User: What is the target, and where does the binder sit on it?

Advisor: It is a pyridoxamine 5'-phosphate oxidase family protein from Bacillales. The site combines loops bearing basic and nonpolar side chains with a largely hydrophobic patch of helix and strand.

User: The target sequence is: MVNYSGEEILREKFNTKGIRVGKFITDLFRQYIESMDFFFIATSNREGKCDCSYRGGWKGSSPAVKVIDEKTLIFPDYRGNGAFQSLGNILENPNIGILFIDFTHAQRLRVNGQAVIVDTPEWKELFPKSLQIVKVTVEEIYPNCSLRIPRMKRVSETNNNL

The starting design, an 80-residue minibinder, is: GKKLSKEEIAKAREIMKSIINDSEGEKIDIDDKDMRALSSLLDFEDYIGFHEILEEYAYDHDKEEALEKVEELIEKLKAQ

In silico complex, binder last:
């Protein structure tokens, strides 16, 4: 008996192939990731209830994220968001989705993996004012089609440019 | 756009065409040796451009169209 995933069921229904997915952060992907000053994360609790959250660097400036090695990236948690729903989810369920999206160039890069909250002093130094660091071990990394991403421009410079 | 030498452009073309011919429209691993070689040659925009050609090829299995789009991408690289 063949057990189908939901992806396989829908691909069969619409007669489509899967997408190309990587397992490692190439240097090209690292450069793209580290150029981002914001991104979105998706988490869920033990019961599968989801949360989606905006993440960015301190006051909207770089760095918002750092790549440690080909399987690992880190990002900060700041008290300013106050919700703890995303980090609470990570404590219950390490699965995390990340969307890096660039509206200026209509590009995006998706990362899925396992998240853990760490207290690593040298990593916290990379993100001034951070309370905690989220470490993500990459399971999937891939770009998606740019066709339907709206093109936008920034209204003002980042805080570092002021 | 990243500027590539004539040698780098020829290498990128050769790799892209090899991937299309060898895959025959089937899914290829982004971690494949040839895809990684392209990632070291191209900037993100051009890498995404080729990745999109591969996604369309996997959907419609039109090798001739995929190769034609590769040549268009190569002409873009030459113009940079």
């Amino acid at each position: 008996m063949v057990n189908y995933s939901g992806e396989e069921i829908l691909r069969e229904k619409f007669n489509t192939k899967g997408i190309r997915v990587g397992k490692f952060i190439t240097d090209l992907f690292r450069q793209y990731i580290e150029s981002m000053d914001f991104f979105f994360i998706a988490t869920s609790n033990r019961e599968g209830k989801c949360d989606c959250s905006y993440r960015g660097g301190w006051k909207g400036s770089s760095p918002a994220v750092k790549v440690i090695d080909e399987k690992t990236l880190i990002f900060p948690d700041y008290r300013g968001n106050g919700a703890f729903q995303s980090l609470g989810n990570i404590l219950e369920n390490p699965n995390i989705g990340i969307l890096f999206i660039d509206f200026t160039h209509a590009q995006r890069l998706r990362v899925n993996g396992q998240a853990v909250i760490v207290d690593t002093p040298e990593w916290k130094e990379l993100f001034p004012k951070s309370l905690q660091i989220v470490k993500v071990t990459v399971e999937e990394i891939y770009p998606n089609c740019s066709l339907r991403i709206p093109r936008m421009k920034r209204v003002s410079e980042t805080n570092n440019n002021l | 756009g990243k500027k590539l030498s004539k040698e780098e452009i020829a290498k990128a073309r050769e790799i892209m065409k090899s991937i299309i011919n060898d895959s025959e429209g089937e899914k290829i691993d982004i971690d494949d040796k040839d895809m990684r070689a392209l990632s070291s040659l191209l900037d993100f925009e051009d890498y995404i451009g080729f990745h999109e050609i591969l996604e369309e090829y996997a959907y419609d299995h039109d090798k001739e169209e995929a190769l034609e789009k590769v040549e268009e991408l190569i002409e873009k690289l030459k113009a940079q």

How should I read the comparisons?

Advisor: Each mutant is built on the working design, the best binder so far, and compared with it. All structures and outcomes are model predictions, untested by experiment.

User: Which direction does binding move with F44E?

Advisor: Sharply downward, by prediction. Phe44, in binder helix 3, nestles among target Leu28, Phe29, Tyr32, Gln107 and Leu109. With glutamate, the binder cannot be placed reliably, probably because burying a charge in that greasy patch is costly.

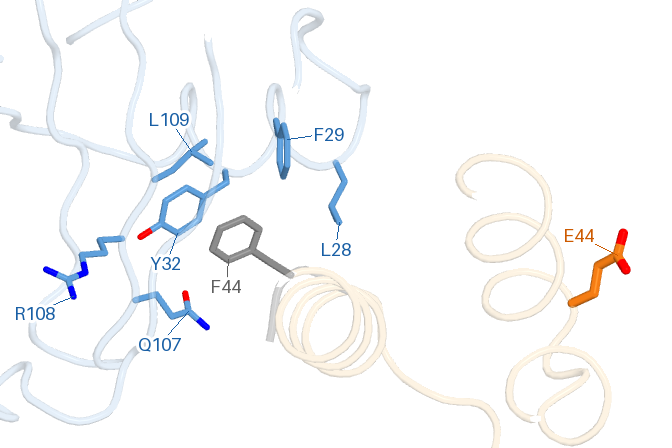
F44E overlaid on the earlier pose near target Leu28, Phe29, Tyr32 and Leu109, with the old side chain gray, the new one orange and target residues blue. Each close-up shows one of several predicted models, with close polar atoms joined by dashes; the description keeps to bonds found in a majority of the models.

User: Is Y59H harmful or helpful?

Advisor: Neither, in the model. Both rings lean on target Thr16 from helix 3, though binder Glu55 loses contact with target Ile19. Tyr59 stays.

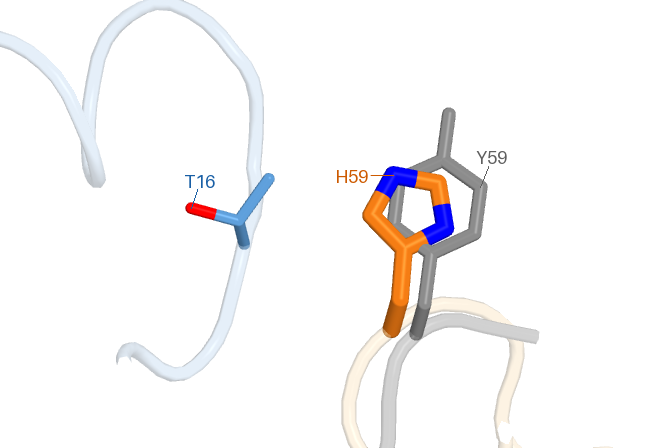
Y59H beside target Thr16.

User: Is the effect of F44I/E45H on affinity positive, negative or null?

Advisor: Strongly negative, as predicted. Binder Phe44 covers the hydrophobic patch while its neighbor Glu45 only grazes target Gln107, and the mutant has no dependable docking position. Losing the phenyl ring is a plausible cause, but neither substitution is tested alone.

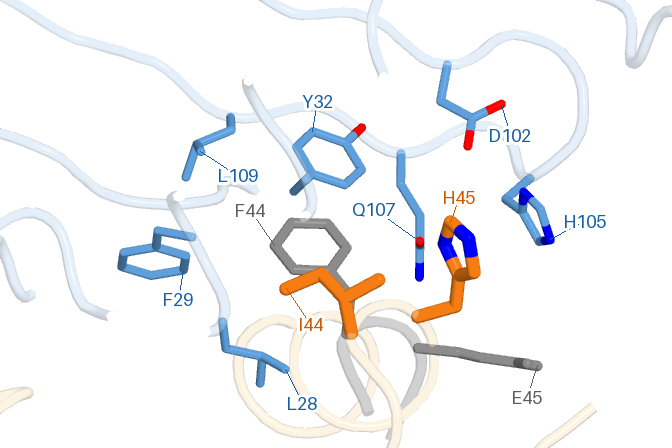
F44I/E45H near target Leu28, Phe29, Tyr32, Gln107 and Leu109.

User: Does K27F/H51L give the target a stronger partner than the working design?

Advisor: No, a much weaker one is expected. Lys27, in a binder loop, lies against target Gly18 and Arg20, and His51, in helix 3, against target Pro143. The mutant's placement is too uncertain to show which change hurts.

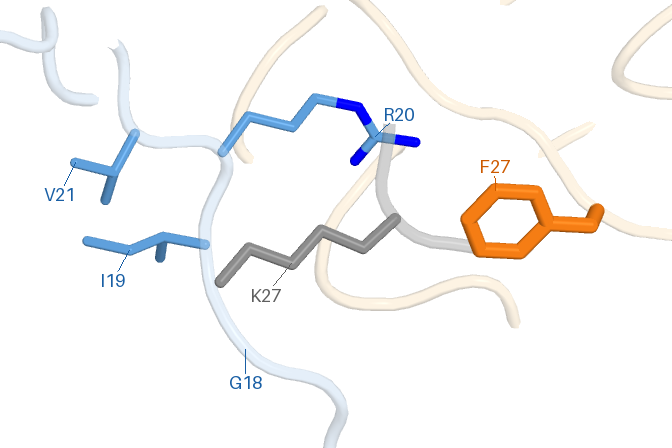
K27F overlaid on the earlier pose near target Gly18, Ile19, Arg20 and Val21.

User: Would M35Y/E45S make the binder better?

Advisor: Probably, yes; predicted binding improves. In helix 2, Met35 has no lasting target contact, whereas Tyr35 brushes target Arg20. Binder Ser45, like the glutamate, just reaches target Gln107.

Elsewhere, backbone hydrogen bonds form from binder Glu26 to target Gly18 and from binder Ile28 to target Ile19 and Val21, while binder Lys27 and Glu55 lose packing against target Arg20 and Ile19, respectively. The loop pairing may explain the gain, though neither substitution can be credited alone. Both enter the working design.

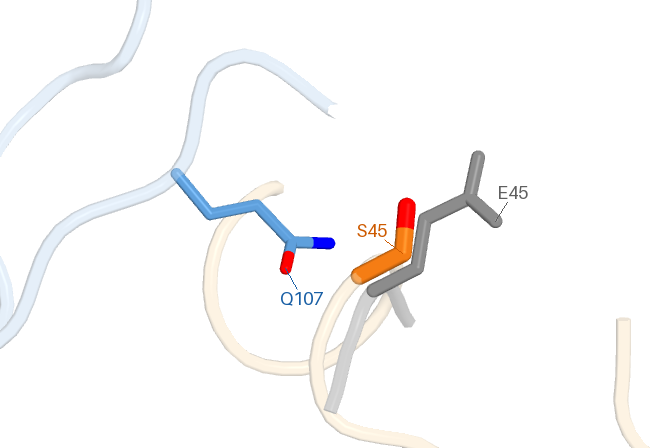
E45S beside target Gln107.

User: Does F44D make the binder bind better?

Advisor: No, it is predicted to bind far worse. Binder Phe44 still rests on target Leu28, Phe29, Tyr32 and Gln107, and aspartate yields no trustworthy complex. As with glutamate, a carboxylate seems a poor replacement for a broad nonpolar ring.

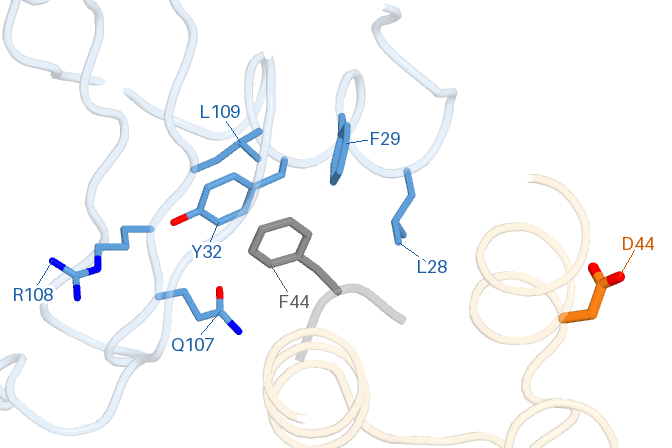
F44D overlaid on the earlier pose near target Leu28, Phe29, Tyr32 and Gln107.

User: Which way does binding move with S39N?

Advisor: Upward, in the model. Ser39, in helix 2, touches target Leu28. Asparagine keeps that contact, extends to target Thr26 and Phe29, and hydrogen-bonds to Thr26. Its longer amide side chain likely reaches a polar partner that serine cannot. Asn39 is carried forward.

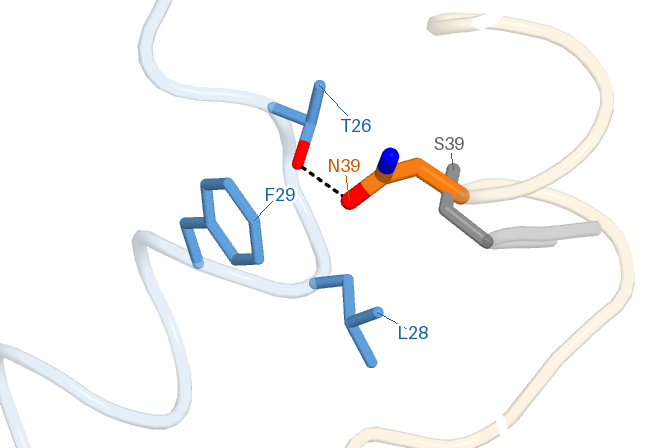
S39N with target Thr26, Leu28 and Phe29.

User: Is A58W harmful or helpful?

Advisor: Very harmful, by prediction. Ala58, in helix 3, sits against target Lys17 and Ile19 and shares a backbone hydrogen bond with Lys17. Tryptophan keeps all of this, so the contacts don't explain the drop, though its bulk may be hard to accommodate.

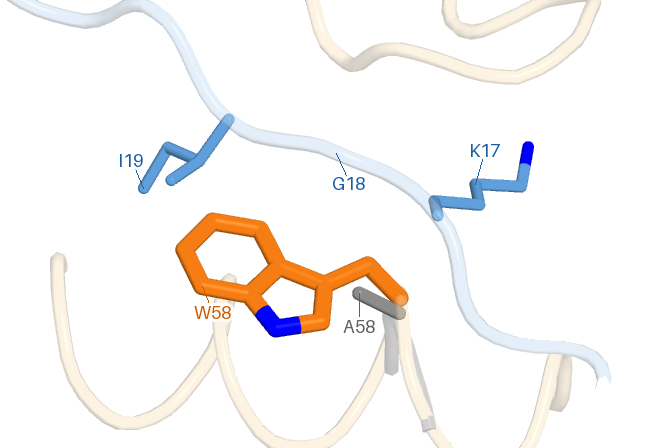
A58W with target Lys17, Gly18 and Ile19.

User: Is the effect of S23Q on affinity positive, negative or null?

Advisor: Essentially null, as computed. Ser23, in the binder loop, skims target Lys17, and glutamine finds no consistent partner, so little seems to be at stake. Binder Glu55 regains contact with target Ile19, but the working design keeps serine.

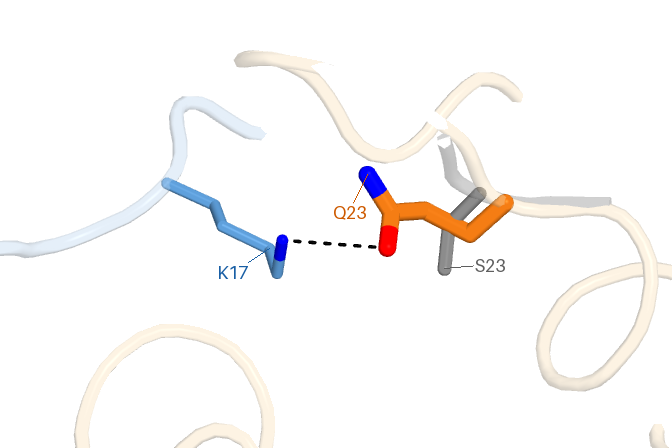
S23Q near target Lys17.

User: Does H51W give the target a stronger partner?

Advisor: Yes, a stronger one is predicted. Binder His51 meets only target Pro143. Tryptophan spans target Ile19, Val21, Tyr142 and Pro143 and hydrogen-bonds to the Pro143 backbone. The indole probably suits this spot because its broad face bridges separate nonpolar stretches while its NH serves as a donor.

Binder Ser23 also gains a hydrogen bond with target Lys17, and binder Leu54 settles against target Ile19. Trp51 joins the working design.

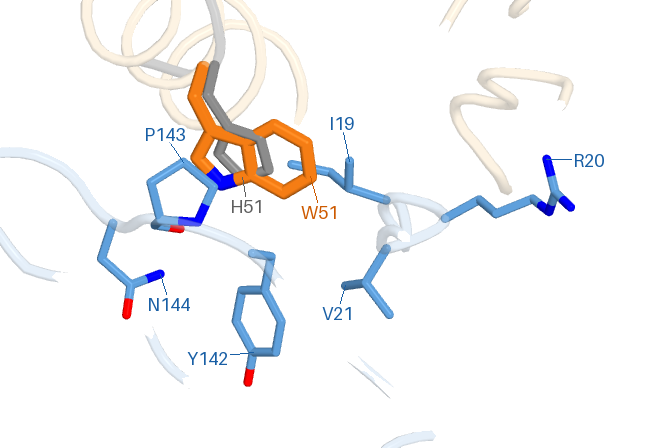
H51W with target Ile19, Val21, Tyr142 and Pro143.

User: Would K27Y/H61N make the binder better?

Advisor: Probably not; predicted binding looks unchanged. Binder Tyr27 keeps lysine's contact with target Arg20, adds target Gly18 and Arg11, and hydrogen-bonds to Arg11. In another binder loop, Asn61 retains histidine's hydrogen bond to the target Asn15 backbone but loses its packing against Asn15 and Lys17.

Target Arg20 gains contact with binder Asp29 but loses its hydrogen bond with binder Ile30 and salt bridge with binder Asp32. Binder Leu54 also leaves target Ile19. Gains and losses may cancel, and neither substitution is kept.

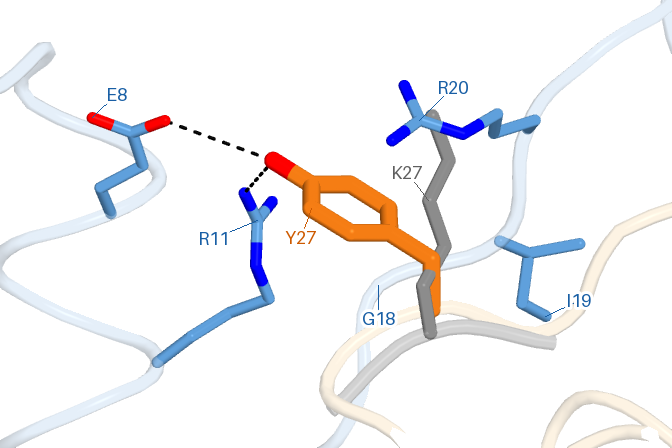
K27Y with target Arg11, Gly18 and Arg20.

User: Does E52F improve binding?

Advisor: No, modelled binding is much worse. Glu52, in helix 3, touches target Cys145 and hydrogen-bonds to the target Ser146 backbone. Phenylalanine keeps the contact but cannot make that bond, which may account for the loss. The binder loop also reshuffles its hydrogen bonds, away from target Lys17 and toward Gly18, Ile19 and Arg20.

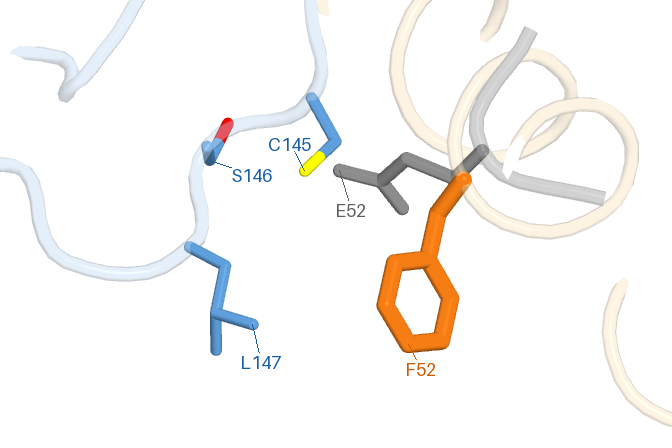
E52F with target Cys145, Ser146 and Leu147.

User: Which direction does binding move with D32F?

Advisor: Downward, by prediction. Asp32, in helix 2, forms a salt bridge with target Arg20 and touches target Phe24. Phenylalanine retains only the Phe24 contact, and binder Ile30 loses its hydrogen bond with Arg20. Charge pairing seems worth more here than an added ring.

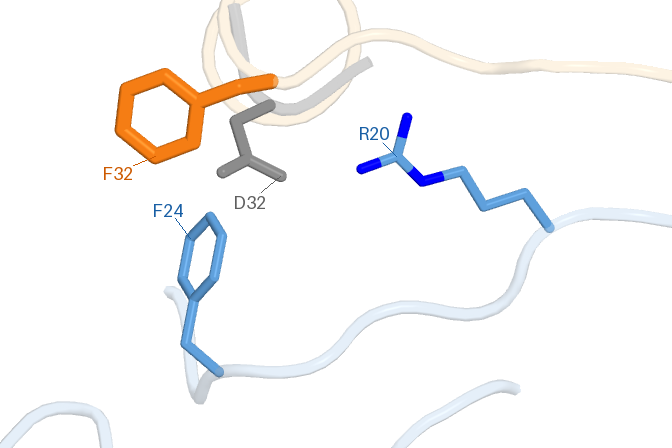
D32F with target Arg20 and Phe24.

User: Is K27Y alone harmful or helpful?

Advisor: Neither, the model suggests. Tyrosine again adds target Gly18 and a hydrogen bond with target Arg11 to lysine's Arg20 contact. Arg20 again trades its bonds with binder Ile30 and Asp32 for contact with binder Asp29, so that exchange does not require H61N. Lys27 stays.

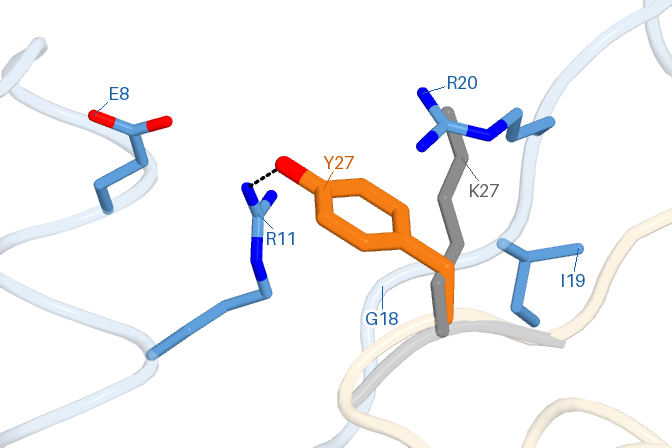
K27Y near target Glu8, Arg11, Gly18 and Arg20.

User: Is the effect of G25D positive, negative or null?

Advisor: About null for predicted affinity. Either residue in this binder loop hydrogen-bonds to target Lys17 through its backbone, which may be why the side chain matters little. Binder Glu24 replaces Ser23 in bonding to Lys17, and binder Glu52 adds a bond to target Ser146. Gly25 remains.

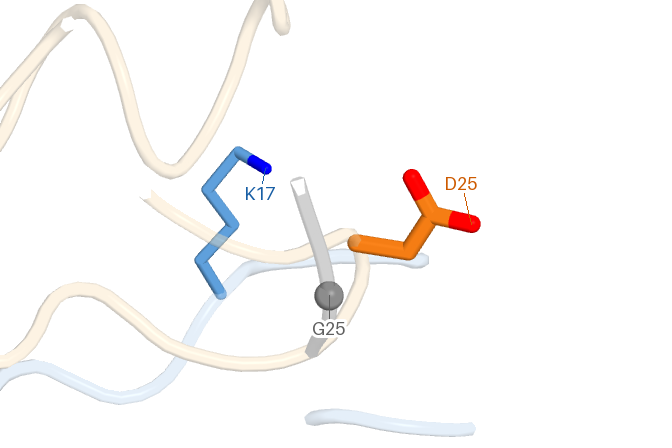
G25D beside target Lys17.

User: Does H61L give the target a stronger partner?

Advisor: No, an equivalent one, as modelled. Leucine gives up histidine's contacts with target Asn15 and Lys17, and binder Ser23 and Gly25 lose their bonds to Lys17. Meanwhile, binder Asn39 picks up target Phe29, and binder Glu52 adds a bond to target Ser146. His61 seems dispensable but is retained.

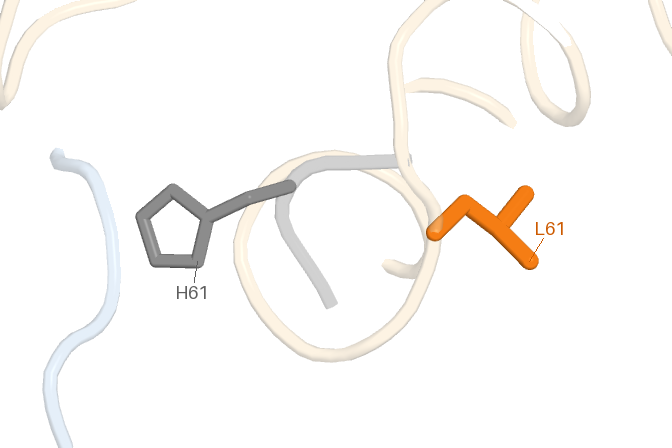
H61L with the old binder overlaid on the new pose and no target residue near enough to draw.

User: Would D43L make the binder better?

Advisor: Probably not; the prediction is far worse. Asp43, in the loop before helix 3, has only a glancing contact with target Leu28, yet the mutant cannot be docked convincingly. That contact doesn't explain the loss; aspartate might stabilize the start of the helix.

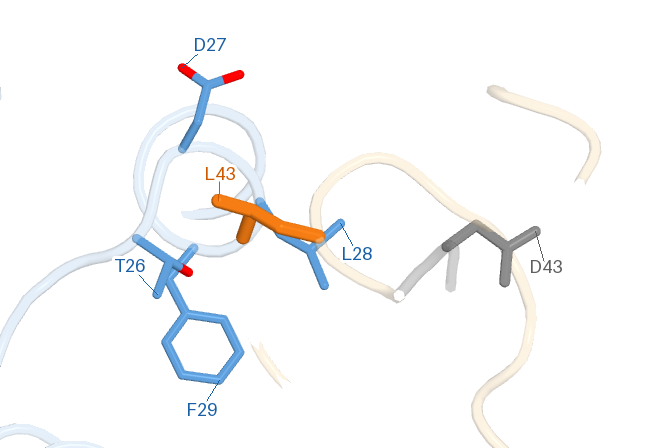
D43L overlaid on the earlier pose near target Thr26, Asp27, Leu28 and Phe29.

User: Which design is best overall?

Advisor: The one carrying M35Y/S39N/E45S/H51W, predicted to bind far better than the start, with a confidently modelled interface.

Its sequence is: GKKLSKEEIAKAREIMKSIINDSEGEKIDIDDKDYRALNSLLDFSDYIGFWEILEEYAYDHDKEEALEKVEELIEKLKAQ

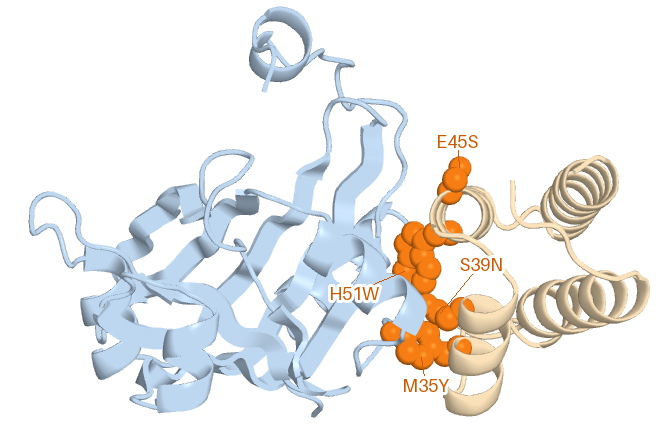
The final complex, with the target pale blue, the binder pale orange and side chains that differ from the start as orange spheres.

User: What does this target want from a binder?

Advisor: The predictions favor aromatic anchors on binder helix 3: Phe44 against target Phe29, Tyr32 and Leu109, and Trp51 bridging target Ile19, Val21, Tyr142 and Pro143. Binder Tyr35 ends up against target Gly22, Phe24, Thr26 and Phe29, though its benefit is never separated from that of Ser45.

Around these, they favor matched polar groups on the binder: an amide at 39 for target Thr26, an acid at 32 for target Arg20, and glutamate at 52 for the target Ser146 backbone. Binder Glu26 and Ile28 pair with the target loop through their backbones, while the substitutions tried at binder positions 23, 25, 27, 59 and 61 make little difference.

They disfavor an acid at binder position 44, tryptophan's bulk at 58, and hydrophobic replacements for Asp32, Asp43 or Glu52. A larger side chain appears to help where it reaches new target surface while preserving the polar bonds already there.